# A nanobody against a bacterial DUF5615 domain-containing protein

The surface that this nanobody covered on its target, a bacterial DUF5615 domain-containing protein, comprised a strand near the C-terminus, the loop leading into it and a neighboring helix. It offered exposed backbone, hydrophobic side chains and positively charged arginines. All structures and binding changes described here came from computation, and none was checked by experiment.

Target sequence: MRFKVDENLPSELVGDLHAVGHQAETVLEEGLVGSPDPTILERVKREGRILLTMDRGIADVRAYPPEHYPGIVLFRPRTSGRGTVLAFIRHHLPAVLQTDLAGHLLVISERSIRIR

Starting nanobody sequence: QVQLVESGGGSVQAGGSLRLSCAASGKTSSINTVGWFRQAPGKEREGVAALNTKFGFTYYADSVKGRFTVSLDNAKNTVYLQMNSLKPEDTALYYCAATTNNVIVDLDDDAYNYWGQGTQVTVSA

Co-folded model of the target and the binder:
Amino acid sequence: MRFKVDENLPSELVGDLHAVGHQAETVLEEGLVGSPDPTILERVKREGRILLTMDRGIADVRAYPPEHYPGIVLFRPRTSGRGTVLAFIRHHLPAVLQTDLAGHLLVISERSIRIR
Amino acid sequence: QVQLVESGGGSVQAGGSLRLSCAASGKTSSINTVGWFRQAPGKEREGVAALNTKFGFTYYADSVKGRFTVSLDNAKNTVYLQMNSLKPEDTALYYCAATTNNVIVDLDDDAYNYWGQGTQVTVSA
Repeated sequence: MRFKVDENLPSELVGDLHAVGHQAETVLEEGLVGSPDPTILERVKREGRILLTMDRGIADVRAYPPEHYPGIVLFRPRTSGRGTVLAFIRHHLPAVLQTDLAGHLLVISERSIRIR
Repeated sequence: QVQLVESGGGSVQAGGSLRLSCAASGKTSSINTVGWFRQAPGKEREGVAALNTKFGFTYYADSVKGRFTVSLDNAKNTVYLQMNSLKPEDTALYYCAATTNNVIVDLDDDAYNYWGQGTQVTVSA
């Protein structure tokens, strides 16, 4: 799988994904820092990359129909501390890697995993 | 309509195993997710495990992770809960539930609109 790690996520996730045999890049590596949501979504669509993010604006299926993208994963942890966010995402990474994400939005919280 | 029938409950000693079954009938093609819930006397009902019937995706409560496994037999329209390394605190009335909503997995009971009658699991010390 090929991933784009959004700027609000811990950059350690790039190494985590590489360690299990997947490709990943951050927004910083692509020069996309500060880009509006539509620009980031158009870039991942062109690149064929699954977007990992905490930006709830991307979860608006009316504005960004998931069927047009290679996959979007929205993480909704209870806290925003960097270490706790990293631990939350690492705990759920197996679920991300086992799901067929093409054309779907995966929303991951403490109590539910929803696909749209 | 969807109908759910649980079976496989019973009594077992701590450390033992049981397998629960949830047989679905009716408009089963509309089911997106099946969940297992449990309620011990004097406690609130809690989500135990959930399985997406289309993608095979699963989620478990922390209290059962590594001990319980949920699975699907499509040919029989039946979802199983394999319960290993059972503890006295697993004693409860176990319910199967299903939802037709856009849910992959959910441990909150308000996500589910079809419910079975429940099957008792008793784990003695």

Numbering runs sequentially along each chain, without an antibody scheme. At the start, the binder's CDR3 lay along the target strand: I104 and V105 formed backbone hydrogen bonds with target I113, and L107 with target R111. Binder D106 and D108 made salt bridges to target R114 and R111, respectively. From CDR2, F55 rested on target I115, F57 on A95, and Y59 against H92, R111 and I113.

Every substitution was in the binder. Each mutant was made from and compared with the current lead, initially the starting design.

## I104V + V105I + L107G + D108G

The CDR3 mutant I104V + V105I + L107G + D108G had lower predicted affinity. No reliable pose emerged. I104V shortened a side chain touching target I113, R114 and I115, and D108G removed the acid paired with target R111. Adjacent glycines may also have loosened the loop.

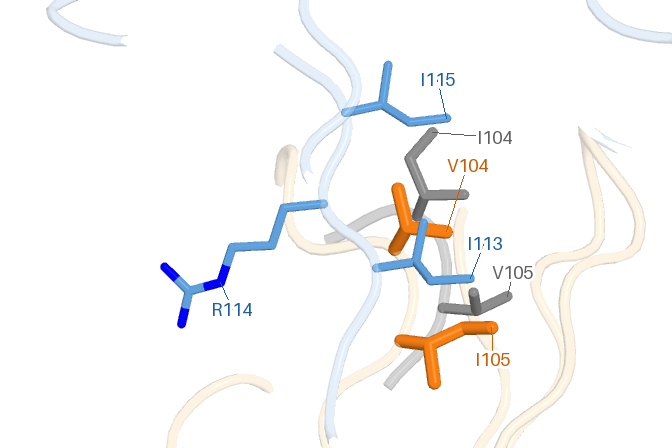
I104V and V105I near target I113, R114 and I115, with old side chains gray, new ones orange and target residues blue. Dashes in these pictures mark polar contacts in a single prediction; the discussion ignores those that don't recur across predictions.

## F55M + F57M + Y59K + I104W

Predicted affinity fell with F55M + F57M + Y59K + I104W. The aromatic rings of CDR2 gave way to flexible chains, including a lysine where tyrosine had touched the positive target R111, while CDR3 gained a bulky tryptophan. Any of these could have contributed, and the new contacts could not be resolved.

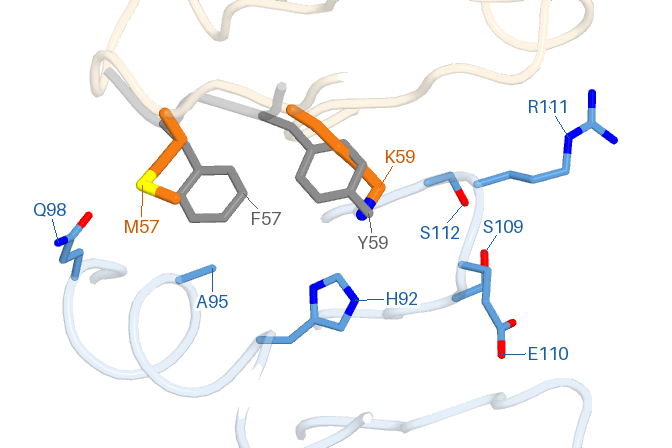
Y59K and F57M with target H92, A95, Q98 and R111.

## D106H + D108E

D106H + D108E lowered predicted affinity. Both CDR3 aspartates had paired with target arginines; histidine gave up one negative charge and glutamate extended the other. Without a trustworthy pose, their effects remained inseparable.

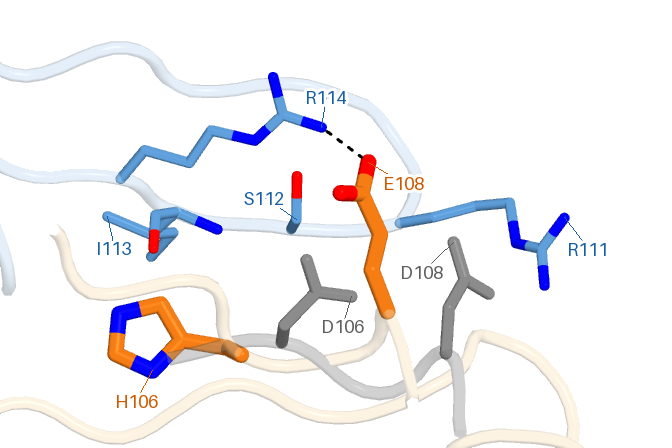
D106H and D108E beside target R111, S112 and R114.

## D106S

With D106S, predicted affinity was much higher, and this mutant became the current lead. Serine kept the contact with target S112 but lost the salt bridge to target R114, which binder D108 took up. Binder N102 gained a backbone hydrogen bond with target I115, and F57 reached target Q98. A small, neutral residue apparently let CDR3 settle more fully along the strand.

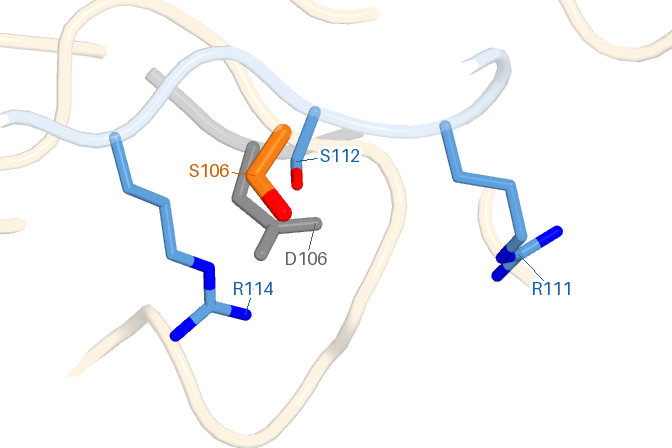
D106S beside target R111, S112 and R114.

## F57I + N102F + I104V + S106D

F57I + N102F + I104V + S106D gave much lower predicted affinity and no dependable pose. It removed the ring lying on target P94, A95 and Q98, and altered both N102 and I104 beside target I115. It also restored the less favorable aspartate at 106, which probably explained part of the loss.

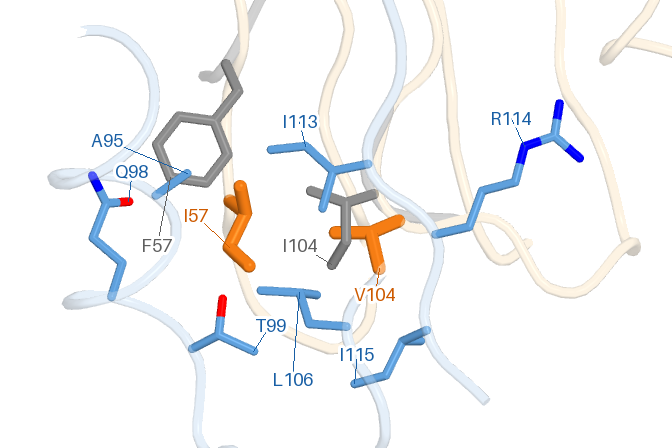
I104V and F57I with target A95, Q98, I113 and I115.

## T33A + V105E

Predicted affinity dropped sharply for T33A + V105E. Binder T33, in CDR1, had made no lasting target contact, whereas V105 had lain against target I113. The mutant could not be placed with confidence, and the old contacts did not reveal which substitution mattered.

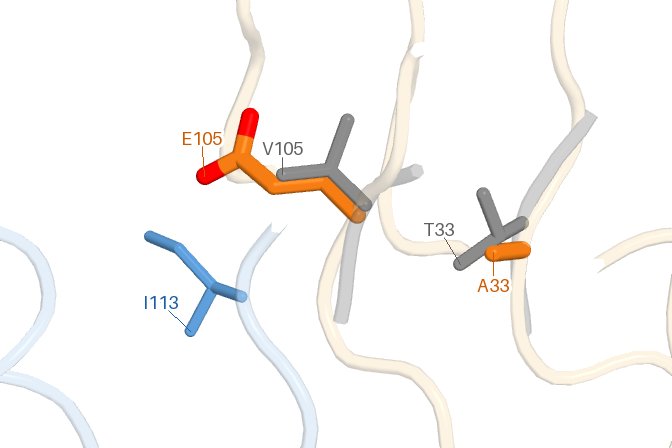
V105E and T33A, shown with target I113.

## V105F

V105F alone left predicted affinity much lower. Phenylalanine kept the backbone bond and side-chain contact with target I113, and also reached target H92 and S112. However, binder Y59 lost its hydrogen bonds to target H92 and the S109 backbone, along with its contact with E110. The new ring seemed to compete with the tyrosine for space.

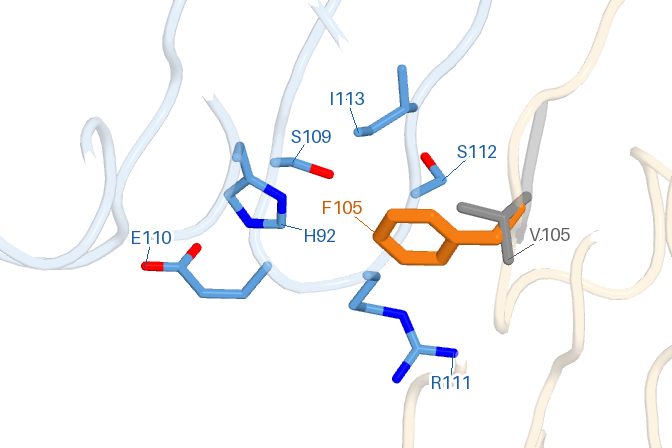
V105F among target H92, S112 and I113.

## Y59N + V105E

Y59N + V105E raised predicted affinity, and both substitutions were carried forward. Asparagine traded the tyrosine's broad contacts for a hydrogen bond to the backbone of target E110. E105 retained the backbone bond and packing with target I113, and binder I104 now touched target T99. Because V105E had fared poorly alongside T33A, its effect probably depended on context; a smaller residue at 59 may have made room for it.

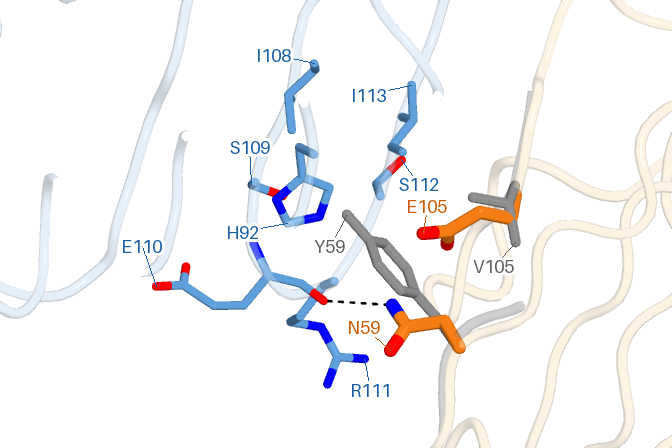
Y59N and V105E near target H92, E110 and I113.

## F57L + A111G

A large fall in predicted affinity followed F57L + A111G. Leucine lacked the flat ring that had covered target P94, A95 and Q98. Binder A111 had only grazed target R114, but glycine could have made CDR3 more flexible. No convincing complex was available to distinguish these explanations.

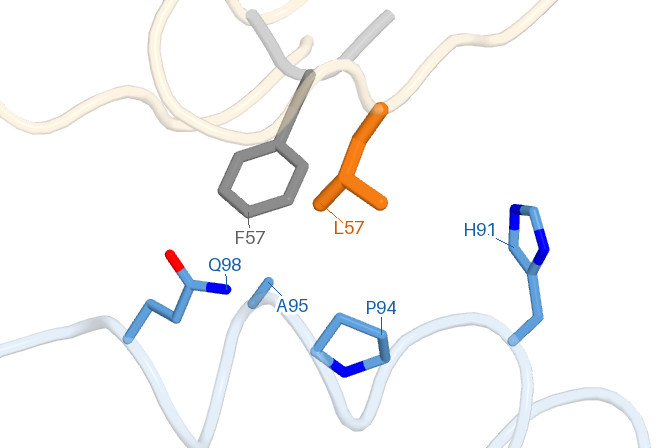
F57L near target P94, A95 and Q98.

## L107E

For L107E, predicted affinity was far lower, and the pose became uncertain. Leucine had bonded to target R111 through its backbone, which glutamate could in principle also do, so those contacts did not explain the loss. Its hydrophobic side chain may have helped hold the loop in shape.

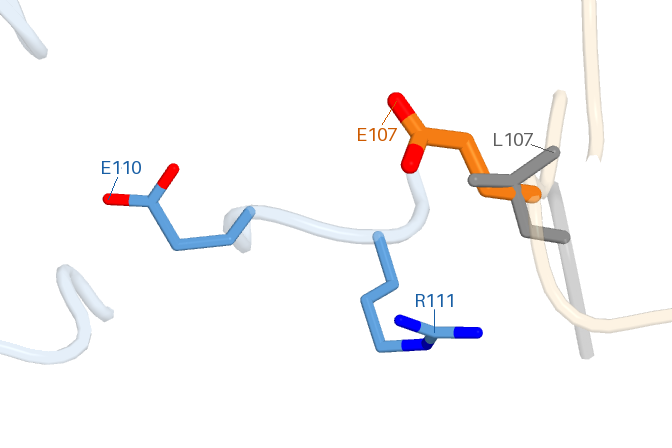
L107E beside target E110 and R111.

## T53R + F55L + D108E + D109E

T53R + F55L + D108E + D109E had higher predicted affinity and became the current lead. Binder positions 53 and 109 made no persistent target contact before or after, and 55 still only brushed target Q98. E108 kept the salt bridge to target R114, lost the one to R111 and gained contact with S112. Its longer reach may have helped here, although D108E was not isolated and had earlier been part of a loss with D106H.

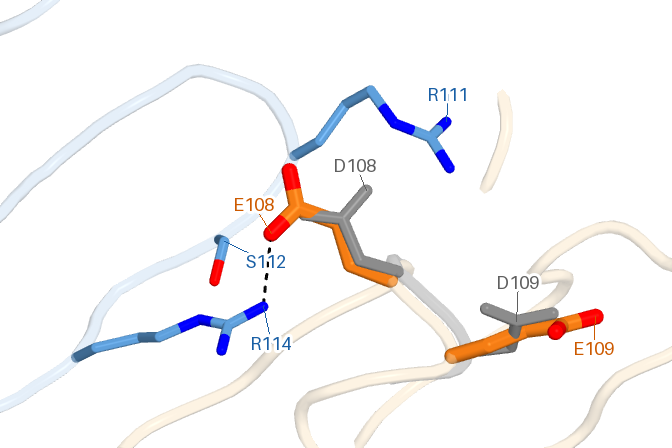
D108E and D109E with target R111, S112 and R114.

## N59E + E105V

N59E + E105V brought predicted affinity down. E59 lost the hydrogen bond to the target E110 backbone and only skimmed target H91 and E110, plausibly because glutamate lacks the amide donor and repels another acid. V105 preserved the contacts with target I113. Elsewhere, binder L107 gained packing against target R111, while E108 lost it against S112.

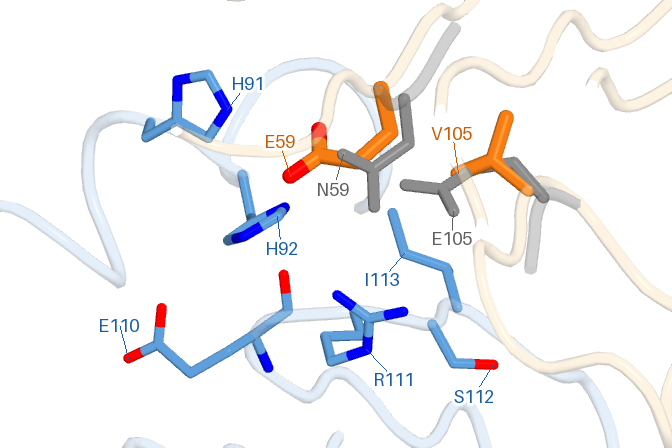
E105V and N59E near target H91, E110 and I113.

## E108Q

Predicted affinity was lower with E108Q. Glutamine still touched target S112, but the salt bridge to target R114 became a neutral hydrogen bond. New packing between binder L107 and target R111 did not compensate. Since glutamine and glutamate are nearly the same shape, this suggested that the charge itself mattered.

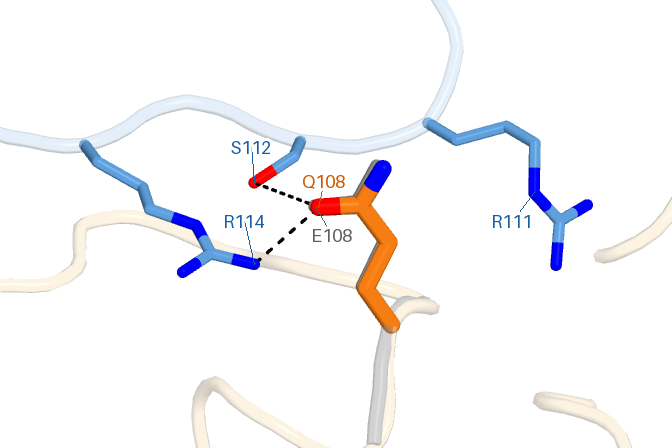
E108Q beside target R111, S112 and R114.

## N102S + S106L

N102S + S106L reduced predicted affinity greatly and yielded no credible pose. Binder N102 had lain against target I115, and S106 had hydrogen-bonded to target S112. Leucine replaced that hydroxyl with hydrophobic bulk, perhaps crowding the strand, though the shorter residue at 102 could also have contributed.

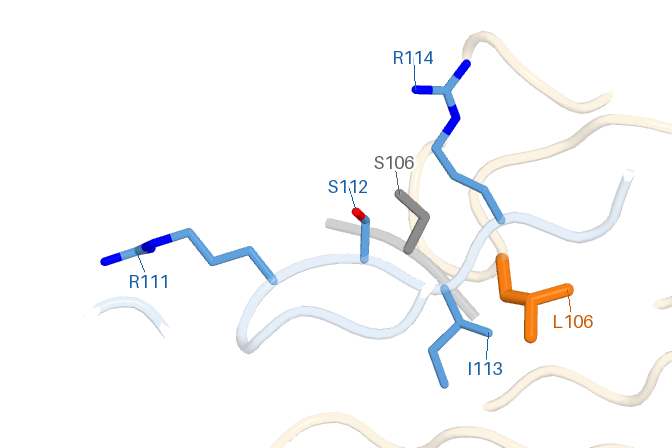
S106L next to target R111, S112, I113 and R114.

## I104Y + E105M

The mutant I104Y + E105M showed much lower predicted affinity. Binder I104 had fitted among target T99, I113 and I115, where tyrosine may have been too large. Methionine removed the charge from the adjacent position, also against target I113. The binding arrangement was left unresolved.

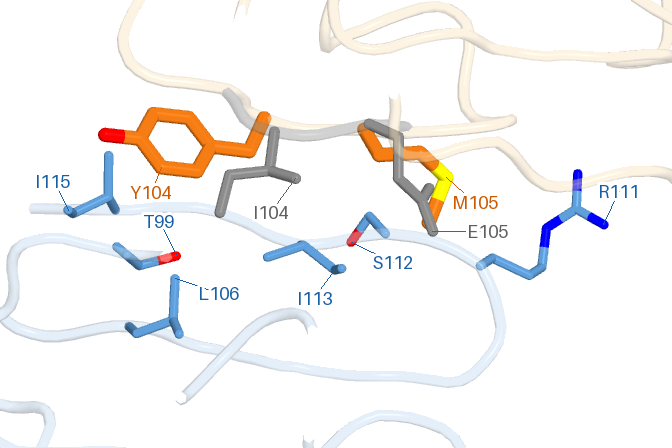
I104Y and E105M with target T99, I113 and I115.

## K54R + N102D + E108D + A111G

With K54R + N102D + E108D + A111G, predicted affinity declined steeply. Binder K54 had made no stable target contact, and A111 very little. N102D put a charge beside the hydrophobic target I115, and E108D shortened the acid reaching target R114. Either might have been costly, but no firm pose supported a choice.

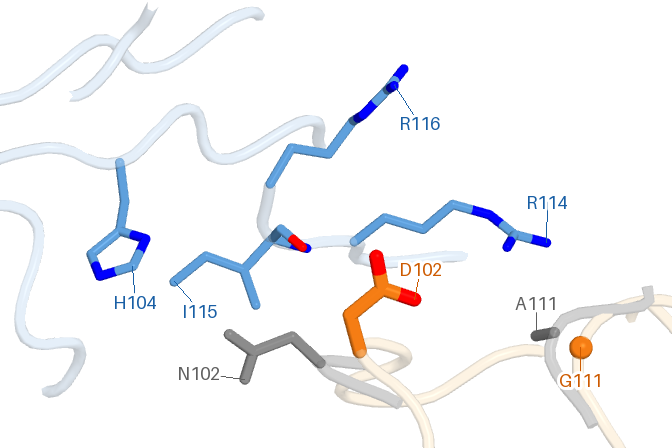
N102D and A111G near target R114, I115 and R116.

## F57Y + N102G + I104T + L107P

F57Y + N102G + I104T + L107P ended up far lower in predicted affinity, without a reliable pose. Binder positions 57 and 104 gained hydroxyls at largely nonpolar contacts, and 102 lost its side chain. Proline has no backbone NH, so it may also have disrupted the pairing of 107 with target R111.

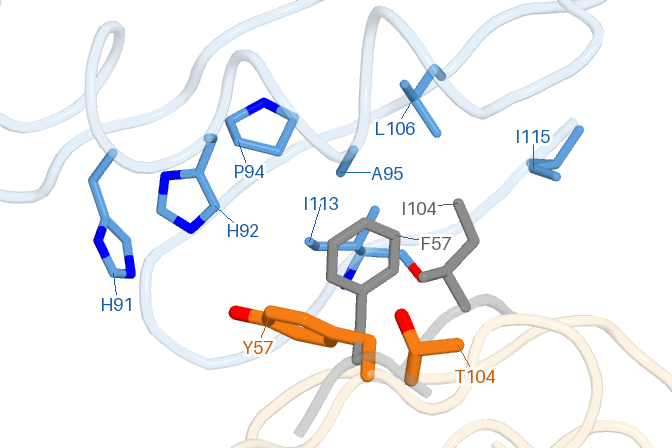
I104T and F57Y laid onto the earlier design's pose, near target P94, A95, I113 and I115.

## The resulting design

The best design carried T53R + F55L + Y59N + V105E + D106S + D108E + D109E. Its predicted affinity was much higher than at the start, and its interface was modelled with confidence.

Final nanobody sequence: QVQLVESGGGSVQAGGSLRLSCAASGKTSSINTVGWFRQAPGKEREGVAALNRKLGFTNYADSVKGRFTVSLDNAKNTVYLQMNSLKPEDTALYYCAATTNNVIESLEEDAYNYWGQGTQVTVSA

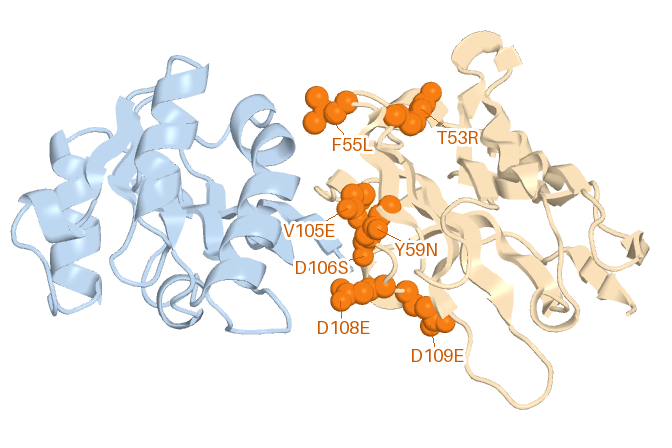
The final complex, with the target pale blue, the binder pale orange and side chains that differ from the start as orange spheres.

## What this target wants from a binder

The predictions favored a CDR3 paired with the target strand, through the backbone of binder N102 at target I115, I104 and E105 at I113, and L107 at R111. Single substitutions gave the clearest side-chain preferences: a small, neutral serine at binder 106 beside target S112, an acid at 108 facing target R114, and leucine over glutamate at 107. Binder V103 and D110 also contacted target R114 but were never varied.

On weaker evidence from combined substitutions, the predictions favored phenylalanine at binder 57 against the target helix, asparagine at 102, and a medium-sized hydrophobic isoleucine at 104. They also favored N59, hydrogen-bonded to the target E110 backbone, together with E105.

Changes to avoid included an aromatic ring at binder 105 next to Y59, an acid at 106 or 107, and a neutral amide at 108. Bulk at 104 or 106 and glycine or proline substitutions in CDR3 appeared only in mutants with lower predicted affinity, though always with other changes.